Interface edits in an antibody Fv designed against a Matrin-type domain-containing protein

A helix-borne tryptophan, with an arginine nearby, is the most distinctive residue of this site on the Matrin-type domain-containing protein of Aegilops tauschii subsp. strangulata. The binder is an antibody Fv, numbered sequentially along each chain rather than by an antibody scheme. All structures and binding outcomes here are computed, and none is measured.

Target sequence: SCQEFKCEICGNHSYWGRRAYERHFKEWRHQHGMRCLGIPNTKNFNEITSIKEATALWERIQAKQGQNKWRPDLEEEYEDKDGNIYNKKTYTDLQRQGLI

Starting design: VH: QVQLVESGGGVVQPGGSLRLSCAASGFTSSDDYMHWVRQVPGKGLEWVAIINYDGYDKYYADSVQGRFTISRDNSKKTLFLRMNSLRAEDTAVYYCAKFKGYSPYLYYWGQGTLVTVSS VL: DIQMTQSPSTLSASVGDRVTITCRASQGILNLLAWYQQKPGKAPKLLIYKASTLQSGVPSRFSGSGSGTEFTLTITSLQPEDFATYYCQQVFGLPTFGQGTKVEIK

Predicted starting complex, target first:
């Protein structure tokens, strides 16, 4: 009886009804999918369920901020809970101090 | 260093109940998701359940929905899995697991606790 | 659900051999794939994430490749400690694992 909404970012999971669909952008599956894409799950991405659209929007946002596209797969990285990237030495030092 | 230790496994008859615990130590943040993953002896891995840091967002595999309850007590750094209406197919080693940082891949695992459901 | 199919189920090899394990997804999962190693009586250990990125502390003889639906794990010079079962896992949606590949030393 409810309209079906699919979300590519959630691994093509279906949401039944408008309320469930609108809420899912803040729920685990969507947060996780955005985390997997390396894209922050901000309000800019509400109502976006297409990976291509999310990626394109993210690229435009980064370009407007004057930032080069970050390439985590080409650089050694250690990541904290806030998404900050450190080299191994810095990460280990901060973790030992309880700052991350 | 991060450590996860499961306990509470054992032998139970079909239809019975059991509560698993996972004691966590060695990390300074409790604001990430924690997971239960199970493995039938000699078989592959199956994700079971996930809970967010505050305990309100809980998600389950279809195979256990309505029968299992995940919960956590952050003051004791402990994760729980309450298993009701157990079936033979629930027989498995149960692991708790956690991401490292914001990476969405399971890096930290406990040693597992065996649950056997048999008559 | 996204199904992950591994091949072979069992693989016999000698120390020093080059070993390749394959994982196929039932739909495209980008590069959102992990490889785990599991030894008897032990928990799985994350080896590779994002299809090709080695986890810190994993020997360089392990490598991963692929994107979309086809992925491989390669061990370039098999060592005695590599005798284990290997699992792929997709993380694109509801996490699912392949059925495993047991690597036995012949």
């Amino acid at each position: 009886s409810c309209q079906e909404f699919k979300c590519e970012i959630c691994g093509n999971h279906s949401y039944w009804g408008r309320r469930a669909y609108e809420r899912h952008f803040k729920e685990w599956r969507h947060q996780h999918g955005m985390r997997c894409l390396g894209i922050p799950n901000t309000k800019n991405f509400n109502e976006i369920t297409s990976i291509k659209e999310a990626t394109a929007l993210w690229e435009r946002i980064q370009a407007k901020q004057g930032q080069n596209k970050w390439r985590p797969d080409l650089e050694e990285e250690y990541e904290d809970k806030d998404g900050n990237i450190y080299n191994k030495k810095t990460y280990t030092d901060l973790q030992r101090q309880g700052l991350i | 260093q991060v450590q996860l230790v499961e306990s509470g496994g054992g032998v139970v008859q079909p239809g019975g109940s059991l509560r698993l615990s996972c004691a966590a130590s060695g990390f300074t943040s409790s604001d990430d998701y924690m997971h239960w993953v199970r493995q039938v002896p000699g078989k592959g891995l199956e994700w079971v359940a996930i809970i967010n840091y505050d305990g309100y967002d809980k998600y389950y595999a279809d195979s256990v929905q309505g029968r299992f309850t995940i919960s956590r007590d952050n003051s004791k750094k402990t994760l729980f899995l309450r298993m009701n209406s157990l079936r033979a197919e629930d027989t498995a080693v149960y692991y708790c697991a956690k991401f490292k940082g914001y990476s969405p891949y399971l890096y930290y695992w406990g040693q597992g606790t065996l649950v056997t459901v048999s008559s | 659900d996204i199904q992950m199919t591994q091949s072979p189920s069992t693989l016999s090899a000698s120390v020093g051999d080059r070993v390749t394990i394959t994982c196929r997804a039932s739909q495209g999962i980008l590069n959102l794939l992990a490889w785990y190693q599991q030894k008897p009586g032990k928990a799985p250990k994350l080896l590779i994430y994002k299809a090709s990125t080695l986890q810190s502390g994993v020997p360089s003889r392990f490598s991963g490749s692929g994107s979309g639906t086809e992925f491989t794990l390669t061990i370039t010079s098999l060592q005695p400690e590599d005798f284990a079962t290997y699992y792929c896992q997709q993380v694109f949606g509801l996490p699912t694992f392949g059925q495993g590949t047991k690597v036995e030393i012949k």

In the starting model, heavy-chain Tyr33, Ile50 and Tyr59 gather around target Trp28. Target Arg35 meets heavy-chain Asp32 and the CDR-H3 residues Phe99, Gly101, Tyr102 and Pro104. The light chain reaches target Gly11, His32, Cys36 and Ile51. Each candidate is made from, and compared with, the best design so far, called the parent.

For predicted binding to the target, heavy-chain Y102H with light-chain L30V is very harmful. In the parent, heavy-chain Tyr102 lies against target Arg35, Asp80 and Lys81 and hydrogen-bonds to Asp82, while light-chain Leu30 touches target Ile51. The candidate cannot be placed reliably on the target. Both replacements are smaller and may bury less surface, but their effects cannot be separated.

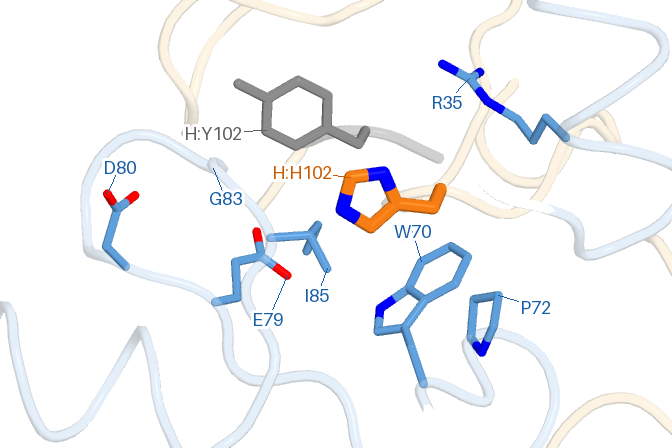
Heavy-chain Y102H, with the old side chain gray, the new one orange, and target residues including Arg35, Trp70 and Asp80 blue. Each close-up shows one of several predicted models, with close polar atoms joined by dashes; the text follows the consensus of the predictions, so the two can differ.

Computed affinity following light-chain F92Y turns out far lower. Light-chain Phe92 rests against target Gly11 and Ile51, and the tyrosine version yields no dependable complex. The only addition is a hydroxyl, which may be costly to bury against this largely nonpolar patch.

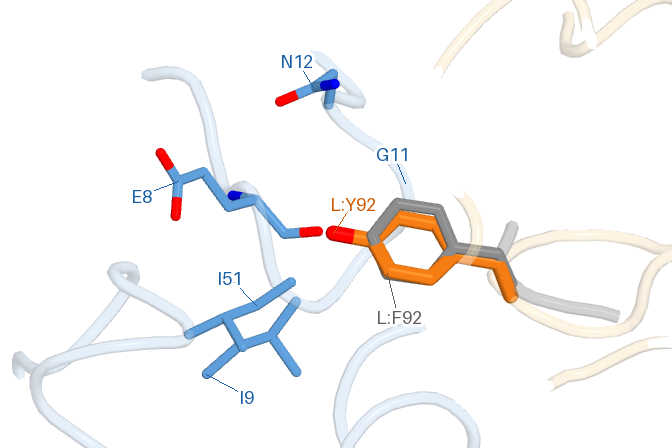
Light-chain F92Y, overlaid on the parent's pose, near target Ile9, Gly11 and Ile51.

The sequence containing light-chain L94R is predicted to bind much more loosely. Light-chain Leu94 only grazes target Arg29, and after the edit the binding geometry is uncertain. Repulsion between the new arginine and the target's is a plausible cause.

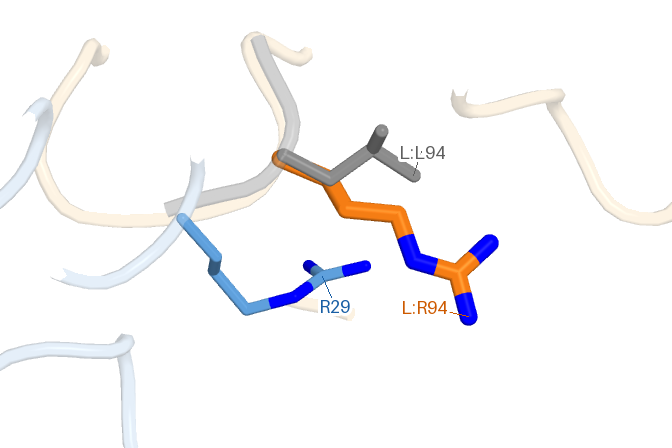
Light-chain L94R beside target Arg29.

Heavy-chain Y33Q with heavy-chain K100R is annotated as affinity-enhancing in the prediction, and this candidate becomes the parent. Heavy-chain Tyr33 leans on target Trp28 and hydrogen-bonds to target Gln31, whereas the glutamine both touches and hydrogen-bonds to the tryptophan itself. Heavy-chain Lys100 has no lasting partner, but the arginine forms a salt bridge with target Glu77. As the Fv repositions, heavy-chain Asn52 bonds to target Gln31, heavy-chain Tyr102 reaches target Trp70 and Pro72, and light-chain Val91 leaves target Cys36. This comparison alone cannot apportion the gain between the edits.

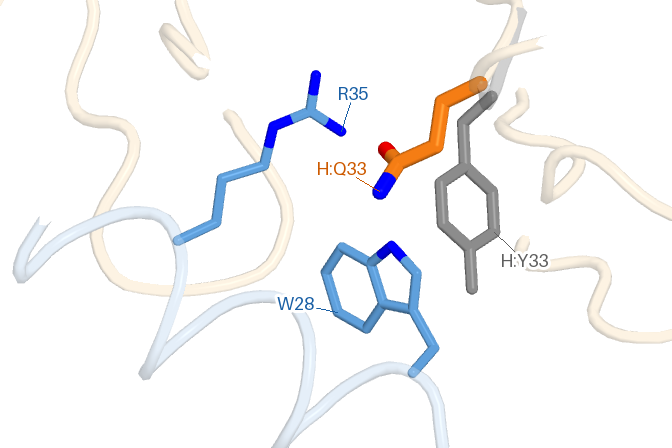
Heavy-chain Y33Q near target Trp28 and Arg35, with the earlier binder overlaid on the new pose.

For modelled binding, heavy-chain G101Q with heavy-chain P104E is severely harmful. The parent's Gly101 backbone hydrogen-bonds to target Arg35, and its Pro104 sits against target Arg35 and Cys36. No trustworthy arrangement emerges for the candidate. Glycine permits unusual backbone angles and proline restricts them, so either replacement could distort the loop that holds the arginine.

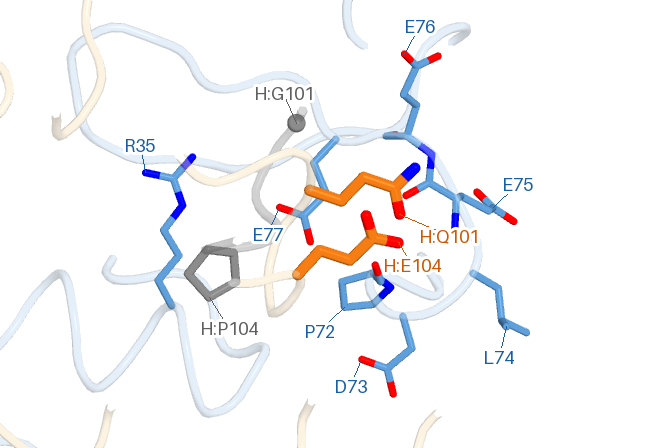
Heavy-chain G101Q and P104E, with target Arg35 and the stretch from Pro72 to Glu77.

Predicted affinity following light-chain L32F and K50R turns out much lower. In the parent, light-chain Leu32 contacts target Cys36 and light-chain Lys50 forms a salt bridge with target Asp73. The candidate's placement is too uncertain to assign contacts. The edits preserve hydrophobicity and charge respectively, which suggests a problem of bulk or shape at one or both positions.

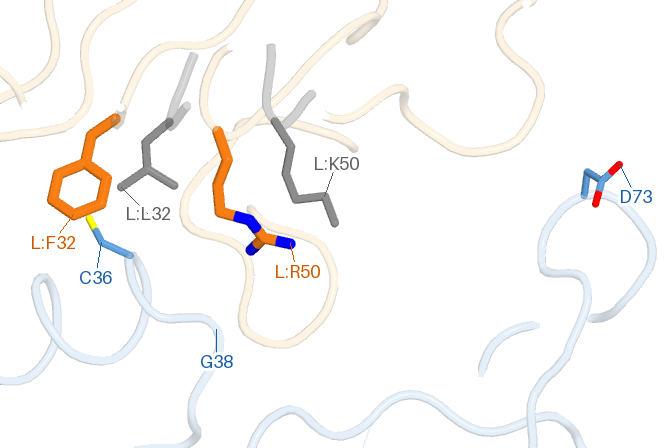
Light-chain L32F and K50R near target Cys36, Gly38 and Asp73.

The sequence containing heavy-chain Y102S is expected to bind more loosely. The parent's Tyr102 nestles among target Arg35, Gly38, Ile39, Trp70 and Pro72 and hydrogen-bonds to the Ile39 backbone. Serine retains only the bond from its own backbone to target Arg35. The Fv moves, bringing light-chain Gln27 to target Gly11 and light-chain Leu30 to target Ile51, but these contacts apparently do not make up for the ring.

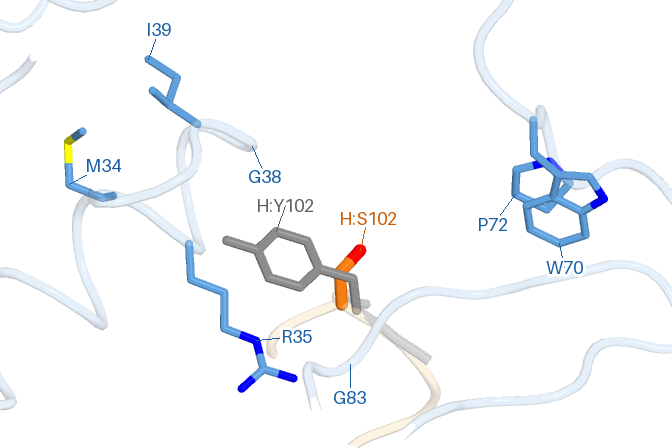
Heavy-chain Y102S among target Arg35, Gly38, Ile39, Trp70 and Pro72.

The computed annotation for light-chain V91Y is affinity-reducing. Both residues hydrogen-bond through their backbone to target His32, and tyrosine also touches target Cys36. The complex rearranges, adding contacts such as a salt bridge from heavy-chain Lys98 to target Glu79. However, heavy-chain Tyr102 loses its packing against target Arg35 and Trp70 and its bond to target Ile39. The larger side chain seems to gain a local contact at the expense of more valuable ones elsewhere.

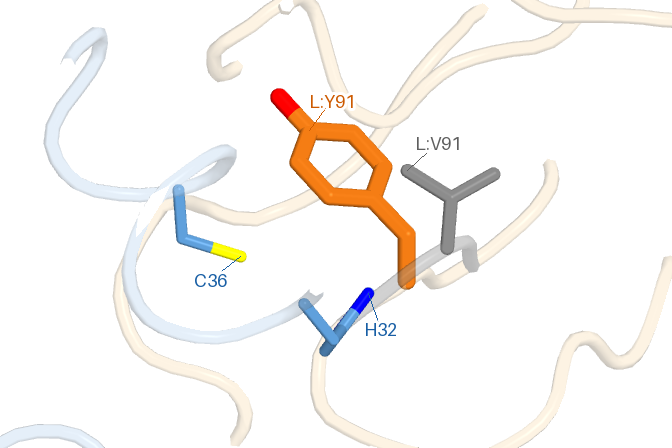
Light-chain V91Y beside target His32 and Cys36.

For predicted binding, heavy-chain Y59L with heavy-chain G101W is harmful. The leucine still touches target Trp28, as the tyrosine does. The new tryptophan spreads over target Trp70, Pro72, Glu77 and Ile85, but the glycine's backbone bond to target Arg35 disappears. In the altered pose, heavy-chain Tyr102 also releases that arginine, and heavy-chain Gln33 no longer lies against target Trp28. These losses probably outweigh the added surface, although neither edit is tested alone.

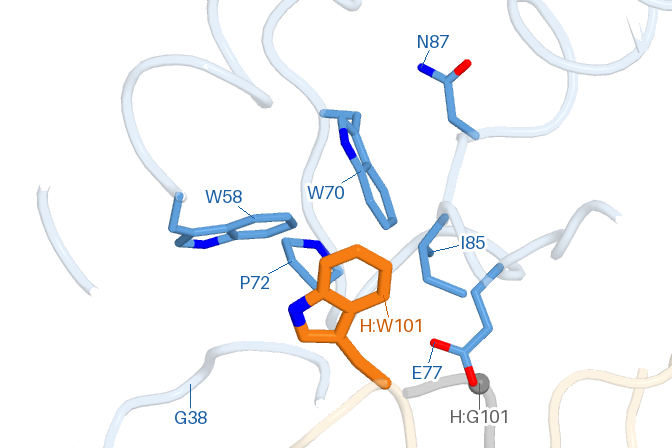
Heavy-chain G101W with target Trp70, Pro72, Glu77 and Ile85.

Modelled affinity following heavy-chain F99R turns out far lower. Heavy-chain Phe99 lies against target Arg35, while the candidate has no well-defined binding mode. An aromatic face is a favorable neighbor for arginine, and replacing it with a like charge probably introduces repulsion.

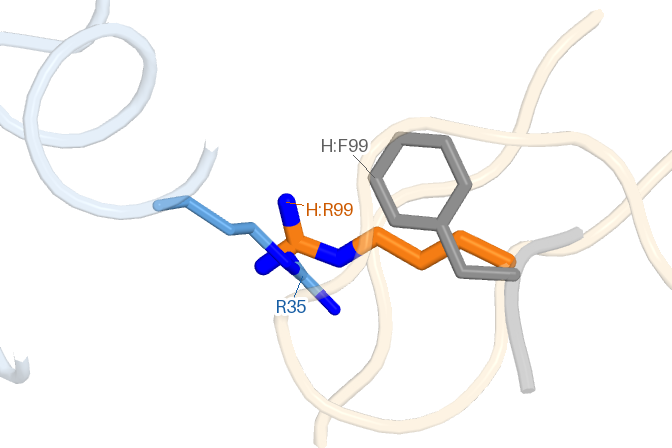
Heavy-chain F99R, overlaid on the parent's pose, beside target Arg35.

The sequence containing light-chain G93A is predicted to bind far more loosely. Light-chain Gly93 makes only glancing contact with target Trp28 and His32, yet the alanine version cannot be positioned with any certainty. The contacts do not explain so large an effect from a methyl group.

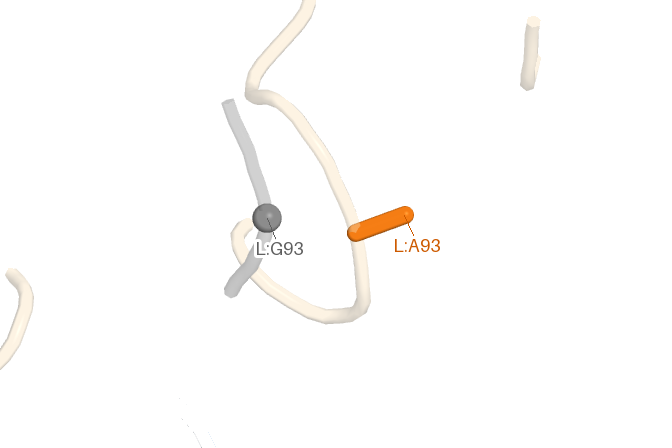
Light-chain G93A, with no target residue near enough to be drawn.

Heavy-chain Q33Y is annotated as reducing predicted affinity. Restoring tyrosine keeps the packing against target Trp28 but trades the hydrogen bond to it for one to target Gln31, which heavy-chain Asn52 gives up as the Fv shifts. Heavy-chain Tyr59 and light-chain Gln27 gain bonds to the target backbone, evidently without compensating. Because heavy-chain Arg100 remains, this reversal isolates a benefit of the glutamine, plausibly its polar contact with the tryptophan.

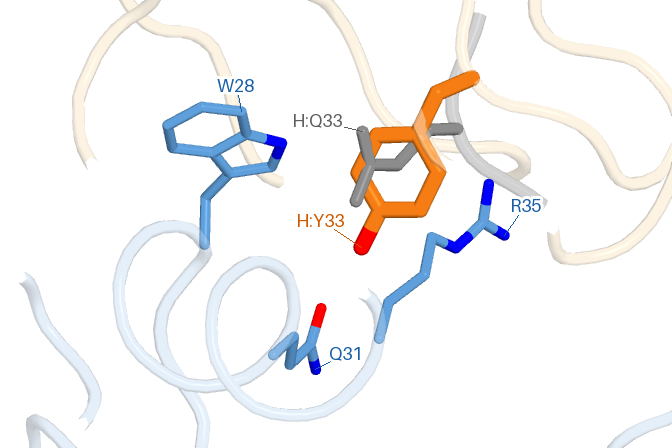
Heavy-chain Q33Y near target Trp28, Gln31 and Arg35.

For computed binding to the target, light-chain G93V is beneficial, and the edit is carried into the parent. Like glycine, valine brushes target Trp28 and His32, and it extends this light contact to target Cys10, Gly11 and Arg29. It may fill a little space, but such faint contacts do not explain why valine helps where alanine does so poorly. No simple size rule fits both.

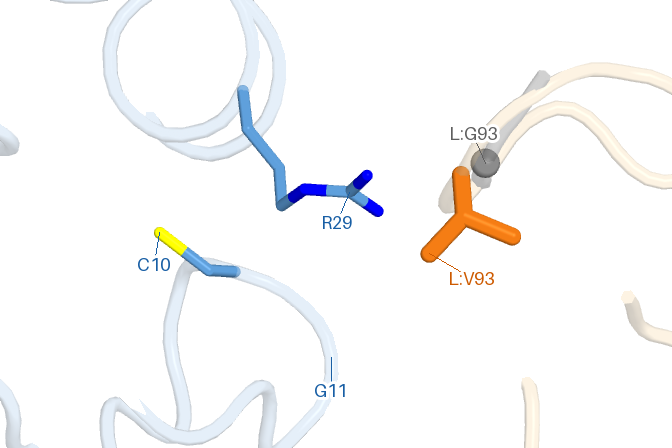
Light-chain G93V near target Cys10, Gly11 and Arg29.

Predicted affinity following light-chain P95F turns out higher, making this candidate the parent. Light-chain Pro95 has no persistent contact with the target, whereas phenylalanine settles against target Trp28 and His32. Packing among these rings seems to outweigh the loss of the heavy-chain Asp32 salt bridge to target Arg35 and the heavy-chain Asn52 bond to target Gln31.

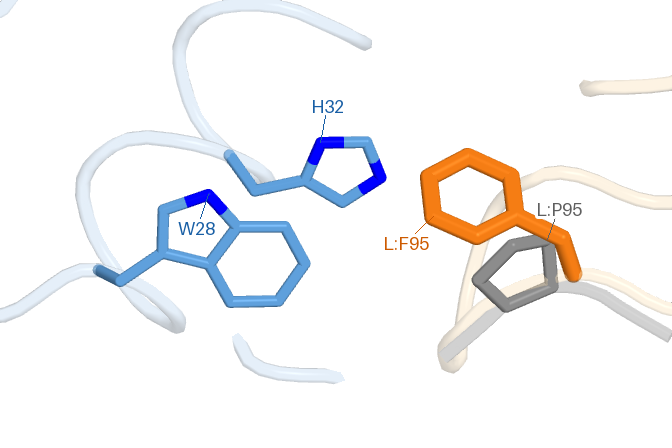
Light-chain P95F beside target Trp28 and His32.

The sequence containing heavy-chain Y108K is expected to bind much more loosely. Neither residue touches the target consistently, yet the Fv shifts, parting heavy-chain Phe99 from target Arg35 and heavy-chain Tyr102 from target Ile39 and Trp70. The effect appears indirect, perhaps because the replaced tyrosine supports the base of CDR-H3.

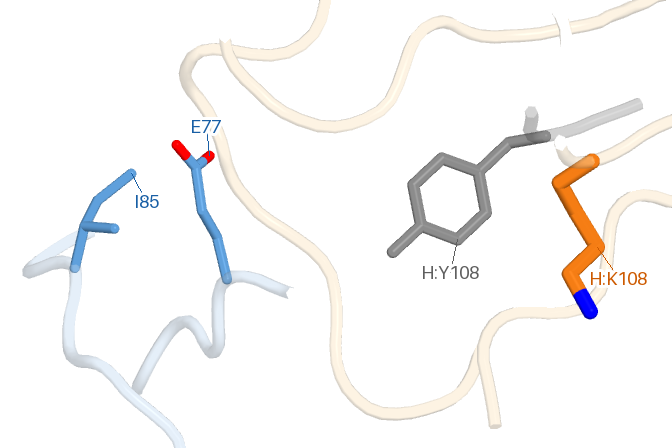
Heavy-chain Y108K with target Glu77 and Ile85.

The best design overall carries heavy-chain Y33Q and K100R and light-chain G93V and P95F. Its predicted binding is far better than that of the starting design, and its interface is modelled with confidence.

Final design: VH: QVQLVESGGGVVQPGGSLRLSCAASGFTSSDDQMHWVRQVPGKGLEWVAIINYDGYDKYYADSVQGRFTISRDNSKKTLFLRMNSLRAEDTAVYYCAKFRGYSPYLYYWGQGTLVTVSS VL: DIQMTQSPSTLSASVGDRVTITCRASQGILNLLAWYQQKPGKAPKLLIYKASTLQSGVPSRFSGSGSGTEFTLTITSLQPEDFATYYCQQVFVLFTFGQGTKVEIK

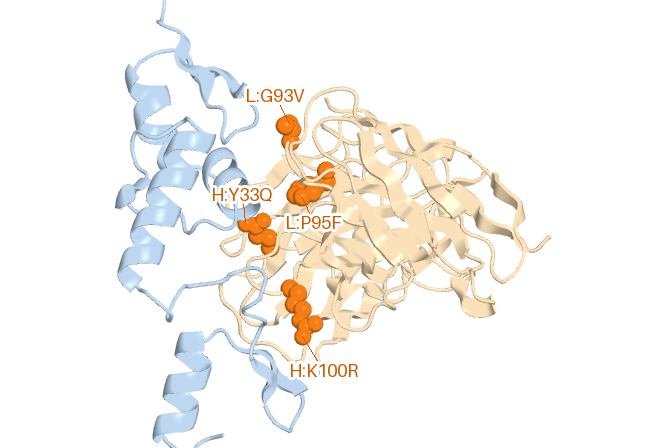
The whole final complex, with the target pale blue, the binder pale orange, and side chains that differ from the start as orange spheres.

The predictions favor a binder that encloses target Trp28 and holds target Arg35 at the same time. Around the tryptophan, they favor a hydrogen-bonding glutamine at heavy-chain position 33 and an aromatic ring at light-chain position 95, which also meets target His32. Heavy-chain Ile50, Asp57 and Tyr59 and light-chain Leu94 complete the enclosure. Around the arginine, they favor aromatic heavy-chain Phe99 and Tyr102 in a loop that retains Gly101 and Pro104, with the tyrosine reaching on to target Ile39, Trp70 and Pro72.

On the light chain, the preferred residues are valine at positions 91 and 93 and phenylalanine at 92, with Leu32 facing target Cys36 and Lys50 pairing with target Asp73. Heavy-chain Arg100 is retained, but its own contribution is untested and its salt bridge is not among the final contacts. The predictions argue against placing positive charge beside target Arg29 or Arg35, adding bulk that displaces CDR-H3, and replacing heavy-chain Tyr108 with lysine. They also caution against assuming that small edits such as light-chain F92Y and G93A are safe.